# Designing a minibinder against chloramphenicol phosphotransferase

The target is chloramphenicol phosphotransferase from Alphaproteobacteria.

Target sequence: MSAKVITVNGTSSVGKSSTIKALQSITSDPFMHVKFDAFLEMLPTSMFGHPDGIDFETVQIDGKPSVTIEMGKNMLNALRGMRSAVAALASEGNNQIVDDVMLGATNQQHYRKVMSDAEIQFVGLFAPLEILEQREKSRGDRQIGLARWQYDRVHAGVDYDLEIDTSAFSPNECARKIAEYFGLG

Starting binder sequence: NKRKLDNVLHFVNMIVGRRDGSEESYERLRQFLRDHGLDEDELRDIKRAVEELHEQARRDGHEENAAIFERVLEILQERIEEVRRENQ

Folding the sequences together gives this model.
């Protein structure tokens, strides 16, 4: 029986981490939490604010802050490496929940390529932009404007097995929906 | 520059989001500040922005976040003093 790999994709502040922590607590078998942010943090600090790494800039869109993200070759290589590492972990029997900020269908296509001999499922988490921006402000642990830039980008062309509105459901409810849908616990 | 500020704030918020406040994370912040060639005025602008985040965390009752921001403020002040000495 192959390892189970569930991707959870969505914008900053949509509730990915909360949902995944709740999901880990209710699955019958253990699931690793594999994080986009962990791979970003593996790069040397010199790659932050660098054209070959990752670079952030706040611009104004319709009078609201929007934090652009530009990724250079080293960041793109790290993220392709993350998706390949997910496949390698799966081949060793590790169940995984992958906490991702995909930038459209190309990232999903790469997952499918590296996981061609294994099962991978795609969950999209959604919320209205106004709710996401309210969460950014109230939490204070993310730069304001990340969700606005990501809102139209992270889901573009992605085919989900399951979509959940996190403005309608608590993290525990979202986790139960995922576990029931995929038979995880 | 706004770009420098945005990248530092993103890095600071990554530390807060981890909530572990590890010495490794703080050492990476020190290295980040050195890597970016920030002058004293830029560092003071960043410090003011983090002071606002610290005050917001306290108002919202996020005490663990506030403690991490306090350590970040100490590191920024250390870097400001280093830059002053280098310019003397």
């Amino acid at each position: 029986m192959s390892a189970k790999v569930i991707t959870v994709n969505g914008t900053s502040s949509v509730g990915k981490s909360s949902t995944i922590k709740a999901l880990q607590s209710i699955t019958s078998d253990p699931f690793m939490h594999v994080k986009f942010d962990a791979f970003l943090e593996m790069l040397p600090t010199s790659m932050f604010g660098h054209p070959d790494g990752i670079d952030f800039e706040t611009v104004q869109i319709d009078g609201k802050p929007s934090v652009t993200i530009e990724m250079g070759k080293n960041m793109l290589n790290a993220l392709r490496g993350m998706r390949s590492a997910v496949a390698a972990l799966a081949s060793e029997g590790n169940n995984q929940i992958v906490d991702d900020v995909m930038l459209g269908a190309t990232n999903q296509q790469h997952y499918r390529k590296v996981m061609s001999d294994a099962e991978i499922q795609f969950v999209g988490l959604f919320a209205p932009l106004e709710i996401l921006e309210q969460r950014e402000k109230s939490r204070g642990d993310r730069q304001i404007g990340l969700a606005r830039w990501q809102y139209d980008r992270v889901h573009a062309g992605v085919d989900y097995d399951l979509e959940i509105d996190t403005s309608a459901f608590s993290p525990n409810e979202c986790a139960r929906k995922i576990a029931e849908y995929f038979g995880l616990g | 520059n706004k770009r420098k500020l945005d990248n530092v704030l993103h890095f600071v918020n990554m530390i807060v989001g981890r909530r572990d406040g590890s010495e490794e994370s703080y050492e990476r912040l020190r290295q980040f500040l050195r890597d970016h060639g920030l002058d004293e005025d830029e560092l003071r602008d960043i410090k003011r922005a983090v002071e606002e985040l610290h005050e917001q965390a306290r108002r919202d009752g996020h005490e663990e976040n506030a403690a991490i921001f306090e350590r970040v403020l100490e590191i920024l002040q250390e870097r400001i003093e280093e830059v002053r000495r280098e310019n003397q």

Every structure and binding effect described here is a computed prediction, and none has been measured.

1. With asparagine in place of Asp6 and tyrosine in place of Gln31, the binder scores below the starting design, which remains the incumbent. Asp6, on the first helix, lies against target Glu57 and Thr58 and hydrogen-bonds to target Thr58 and Gln143. Gln31, on the second helix, only grazes target Thr45. The candidate has no reliable modelled pose, so the effects of lost charge and added bulk cannot be told apart.

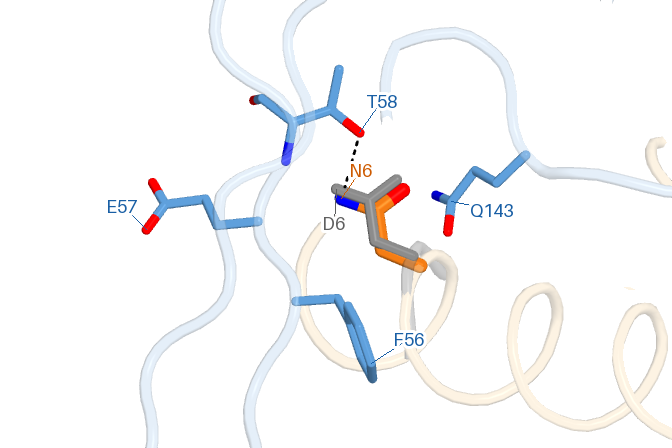
Asparagine in place of Asp6 near target Phe56, Glu57, Thr58 and Gln143, with the old side chain gray, the new one orange and target residues blue. Each close-up shows one of several predicted models, with close polar atoms joined by dashes; the description keeps to bonds found in a majority of the models.

2. Isoleucine in place of Phe11 scores below the incumbent. The phenylalanine ring extends from the first helix to target Thr45 and Phe48. The candidate cannot be placed with confidence, but a shorter side chain that branches near the backbone may fill this space poorly.

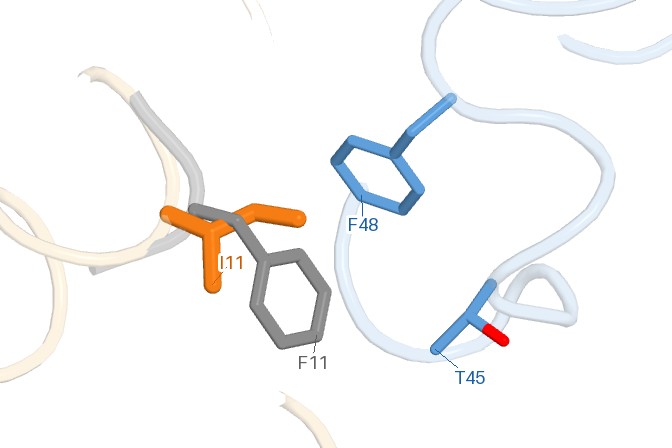
Isoleucine in place of Phe11, beside target Thr45 and Phe48.

3. Glutamine in place of Asp6, together with asparagine in place of His36, scores below the incumbent. The substitutions alter both the Asp6 hydrogen-bond network and the residue that bonds to the backbone of target Phe48, and the resulting pose is uncertain. Both candidates with an amide at position 6 fare poorly, which hints that the carboxylate matters, though each carries a second change.

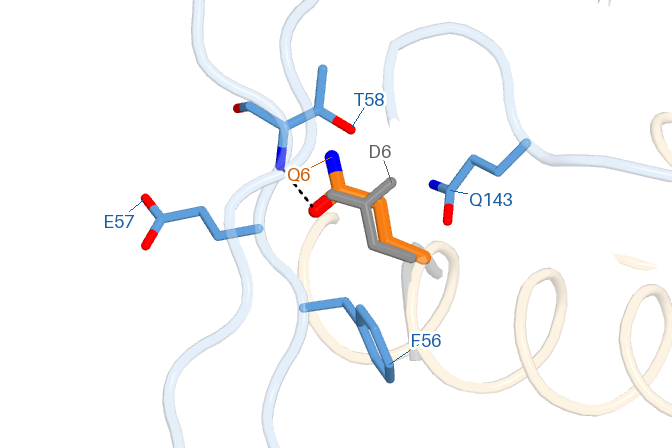
Glutamine in place of Asp6, near target Phe56, Glu57, Thr58 and Gln143.

4. Serine in place of Gly17 scores above the incumbent and replaces it. Glycine, in the first helix, hardly reaches target Asp141, whereas serine packs against it. Elsewhere, binder Asp6 gains contact with target Phe56, and binder Arg3 stops packing against target Glu57. A small polar side chain plausibly suits this charged target loop, and replacing glycine may also steady the helix.

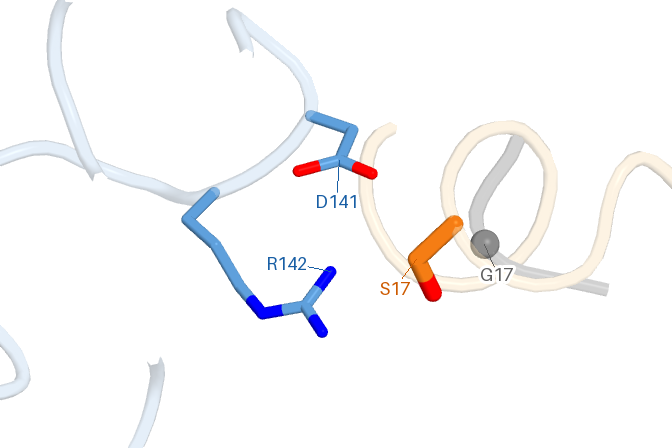
Serine in place of Gly17, beside target Asp141 and Arg142.

5. Methionine in place of Phe11 and histidine in place of Asn13 score about level with the incumbent, so neither is kept. Methionine holds on to target Phe48 but misses target Thr45. Histidine, on the same helix, retains asparagine's contacts with target Asp141 and Arg142 and adds target Gln143. Binder Asp6 loses its contact with target Phe56. The changes may offset one another, or each may matter little.

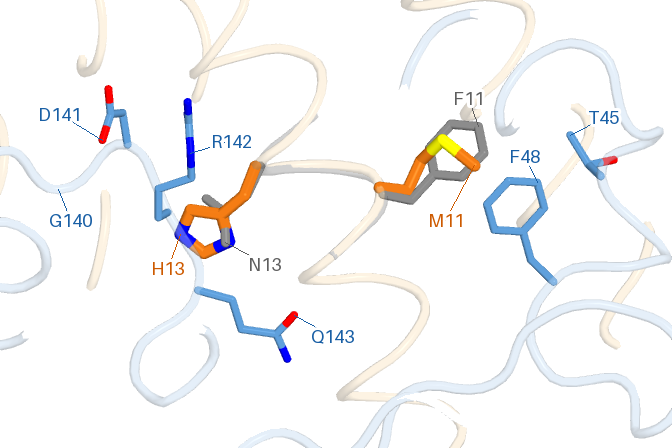
Histidine in place of Asn13 and methionine in place of Phe11, with target Thr45, Phe48 and Gly140 to Gln143.

6. Histidine in place of Asn13, now paired with leucine in place of Phe32, scores above the incumbent, and both are carried forward. Histidine again spans target Asp141, Arg142 and Gln143. Leucine, on the second helix, covers target Thr45 and Phe48 as phenylalanine did, so that contact needs no aromatic ring. Binder Asn7 gains a hydrogen bond to the backbone of target Gly49 and binder His10 reaches target Leu146, while Asp6 again loses target Phe56. The smaller leucine may let the helices settle better, but neither substitution is tested alone.

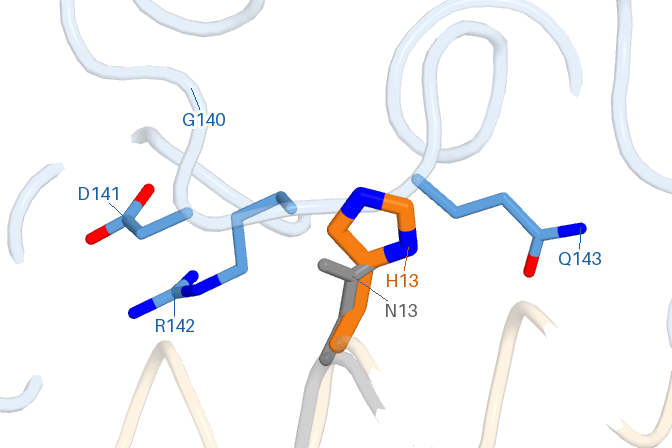
Histidine in place of Asn13, against target Gly140, Asp141, Arg142 and Gln143.

7. A candidate with glutamine in place of Leu5 and leucine in place of His36 scores above the incumbent and takes over with both substitutions. Position 5, on the first helix, has no lasting target contact in either form. His36 packs against target Phe48 and bonds to its backbone, while leucine only brushes it. Binder Lys2 also loses a hydrogen bond to the backbone of target Thr58. These contacts do not explain the gain, though they show that the His36 bond is dispensable here.

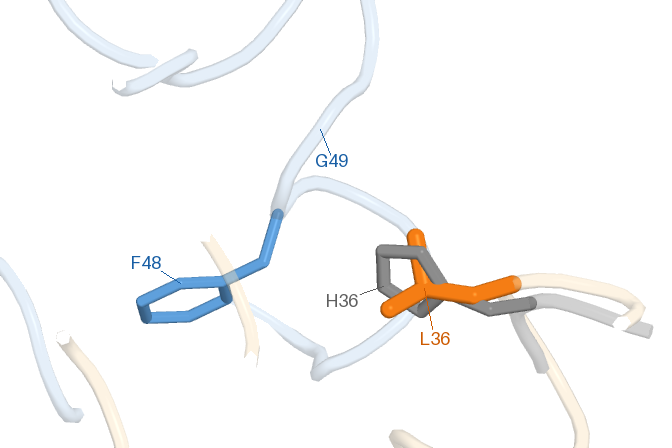
Leucine in place of His36, near target Phe48 and Gly49.

8. Methionine in place of Phe11, with valine in place of Ile75, scores much the same as the incumbent, which stays. Methionine again touches target Phe48 without target Thr45. Binder Gln31 now packs against that threonine, while binder Leu32 loses target Phe48. Position 75, on the fourth helix, makes no steady target contact before or after.

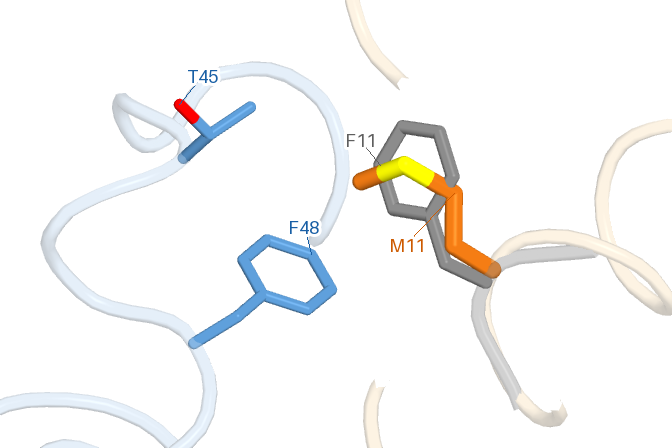
Methionine in place of Phe11, beside target Thr45 and Phe48.

9. The incumbent also stays when methionine in place of Phe11 comes with alanine in place of Leu73, a pair that scores about level with it. Methionine keeps only the contact with target Phe48. Neither leucine nor alanine at position 73 engages the target, which may be why this trimming of the fourth helix is tolerated.

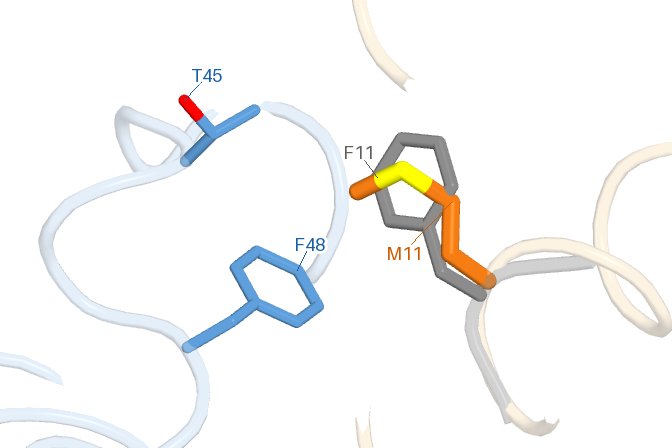
Methionine in place of Phe11, shown with target Thr45 and Phe48.

10. Lysine in place of the binder's Glu70 scores about even with the incumbent and is not kept. Neither side chain makes a steady target contact from this fourth-helix position, so the charge reversal probably goes unfelt at the interface.

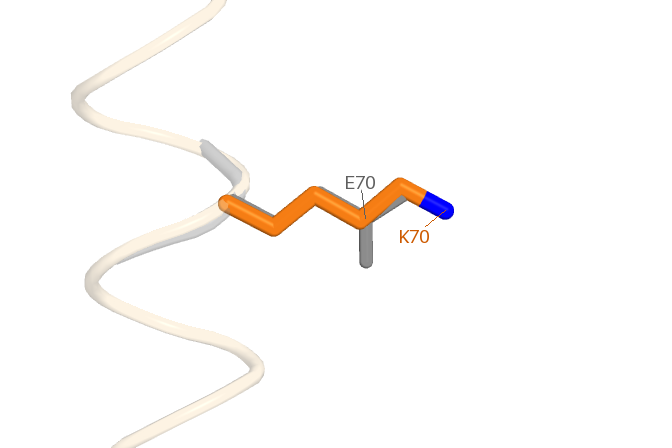
Lysine in place of binder Glu70, with no target residue near enough to draw.

11. Threonine in place of Gln31 and arginine in place of Asp35 score far below the incumbent. Asp35, on the second helix, hydrogen-bonds to target Thr45 and to the backbone of target Ser46. Arginine still lies against that serine but gives up both bonds, making one to the backbone of target Phe48 instead. Thr31 packs against target Thr45, while binder Phe11 and Arg28 stop doing so, and binder Asn7 loses its bond to target Gly49. New contacts near the binder's N-terminus do not compensate. A long, positive hydrogen-bond donor is probably a poor substitute for a short acceptor, although Thr31 may share the blame.

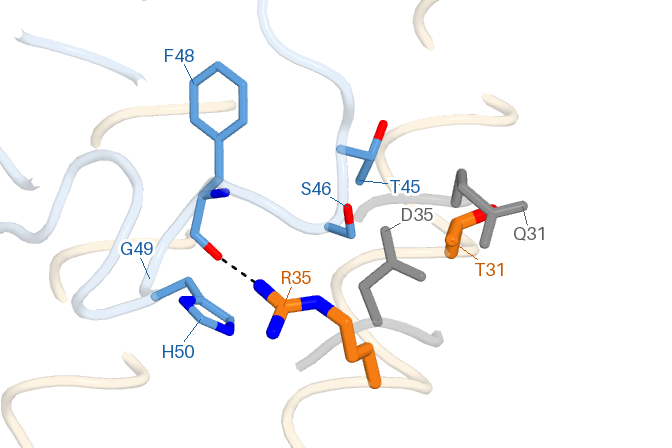
Arginine in place of Asp35 and threonine in place of Gln31, with target Thr45, Ser46, Phe48, Gly49 and His50.

12. Tryptophan in place of Asp35, on its own, scores far below the incumbent. It keeps the packing and a backbone hydrogen bond at target Ser46 but loses the bond to target Thr45, and binder Leu32 comes away from target Phe48. This single substitution shows that position 35 is sensitive, probably both to losing the carboxylate and to bulk.

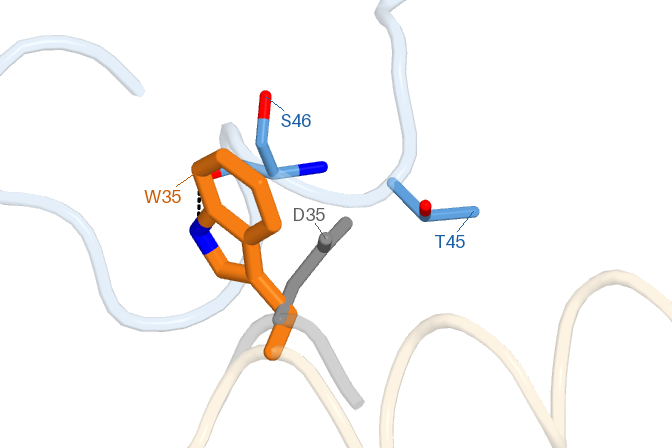
Tryptophan in place of Asp35, beside target Thr45 and Ser46.

13. Methionine in place of Phe11, with no other change, scores on a par with the incumbent, and phenylalanine stays. Once more methionine keeps target Phe48 and loses target Thr45, which binder Gln31 picks up. Binder Leu32 loses target Phe48, and binder Ser17 loses a hydrogen bond that it makes to target Arg142 in the incumbent. Set beside the isoleucine result, this suggests that reach and shape matter more at position 11 than aromaticity.

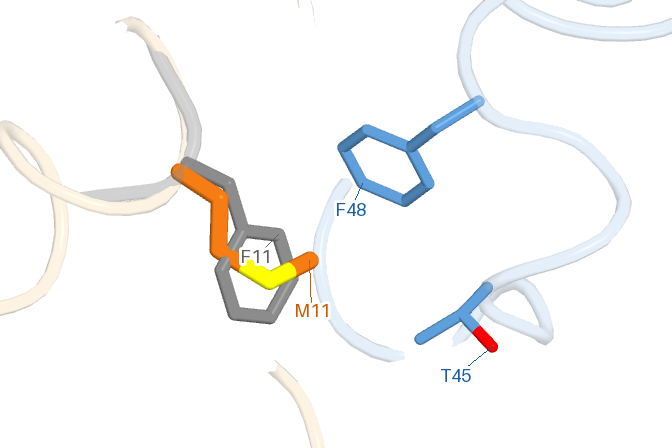
Methionine in place of Phe11, next to target Thr45 and Phe48.

14. Glutamate in place of Gln31 plus serine in place of Asp35 scores below the incumbent. Serine keeps none of aspartate's contacts with target Thr45 and Ser46. Glu31 packs against target Thr45 and hydrogen-bonds to it, binder Arg28 trades its packing there for a hydrogen bond, and binder Phe11 loses touch with it. The drop is smaller than with arginine or tryptophan, perhaps because serine adds no bulk or because Glu31 partly stands in for the missing carboxylate.

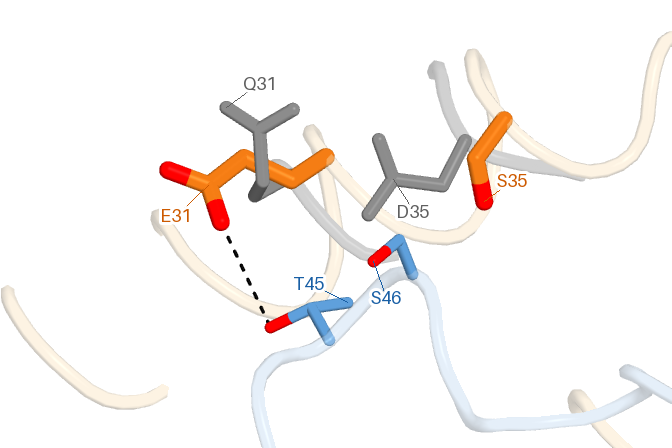
Serine in place of Asp35 and glutamate in place of Gln31, near target Thr45 and Ser46.

15. With valine in place of Phe11 and tyrosine in place of Leu32, the candidate scores far below the incumbent. Valine keeps target Phe48 but not target Thr45. Tyrosine packs against both and adds a hydrogen bond to the backbone of target Phe48. However, binder Asp35 and Ser17 lose their bonds to target Thr45 and Arg142 respectively, and binder His10 shifts its packing from target Leu146 to target Gln143. A short, branched residue near a bulky one may unsettle the wider interface, but their separate effects are unknown.

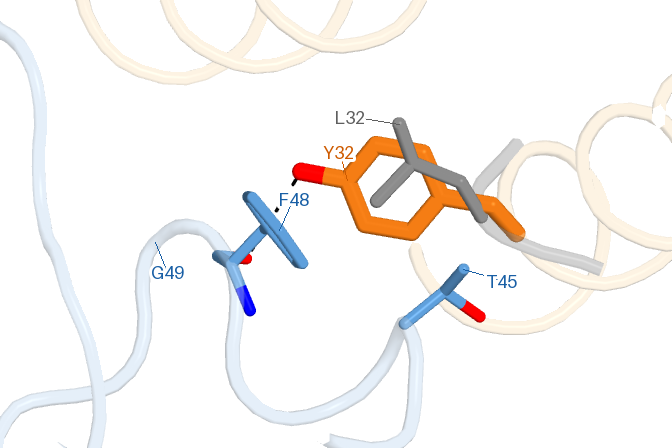
Tyrosine in place of Leu32, with target Thr45, Phe48 and Gly49.

The best design overall is candidate 7, which carries Gln5, His13, Ser17, Leu32 and Leu36. It scores far above the starting design, and its interface is predicted with confidence.

Final binder sequence: NKRKQDNVLHFVHMIVSRRDGSEESYERLRQLLRDLGLDEDELRDIKRAVEELHEQARRDGHEENAAIFERVLEILQERIEEVRRENQ

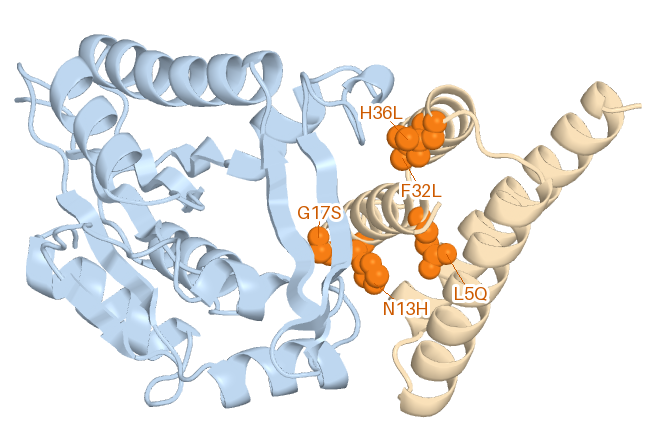
The whole final complex, with the target pale blue, the binder pale orange and the side chains that differ from the start as orange spheres.

The predictions favor a binder that covers target Thr45 and Phe48 with nonpolar side chains: phenylalanine or methionine at position 11, and leucine at 32. Beside them they favor aspartate at 35, bonded to target Thr45 and Ser46. Along the target's Asp141 to Gln143 loop, they favor serine over glycine at 17 and accommodate histidine at 13, whose own contribution is unresolved.

The modelled interface also rests on binder Arg3, Asp6 and Asn7, which make polar contacts along the target strand from Asp55 to Thr58. Binder His10 and Met14 pack against target Phe56 and Leu40 respectively, and binder Arg18 forms a salt bridge with target Glu41. Of these positions, only 6 is varied.

The predictions argue against replacing Asp35, especially with a large residue, against short, branched side chains at 11 and, less firmly, against amides at 6. The fourth-helix substitutions at 70, 73 and 75 bring no evident predicted benefit.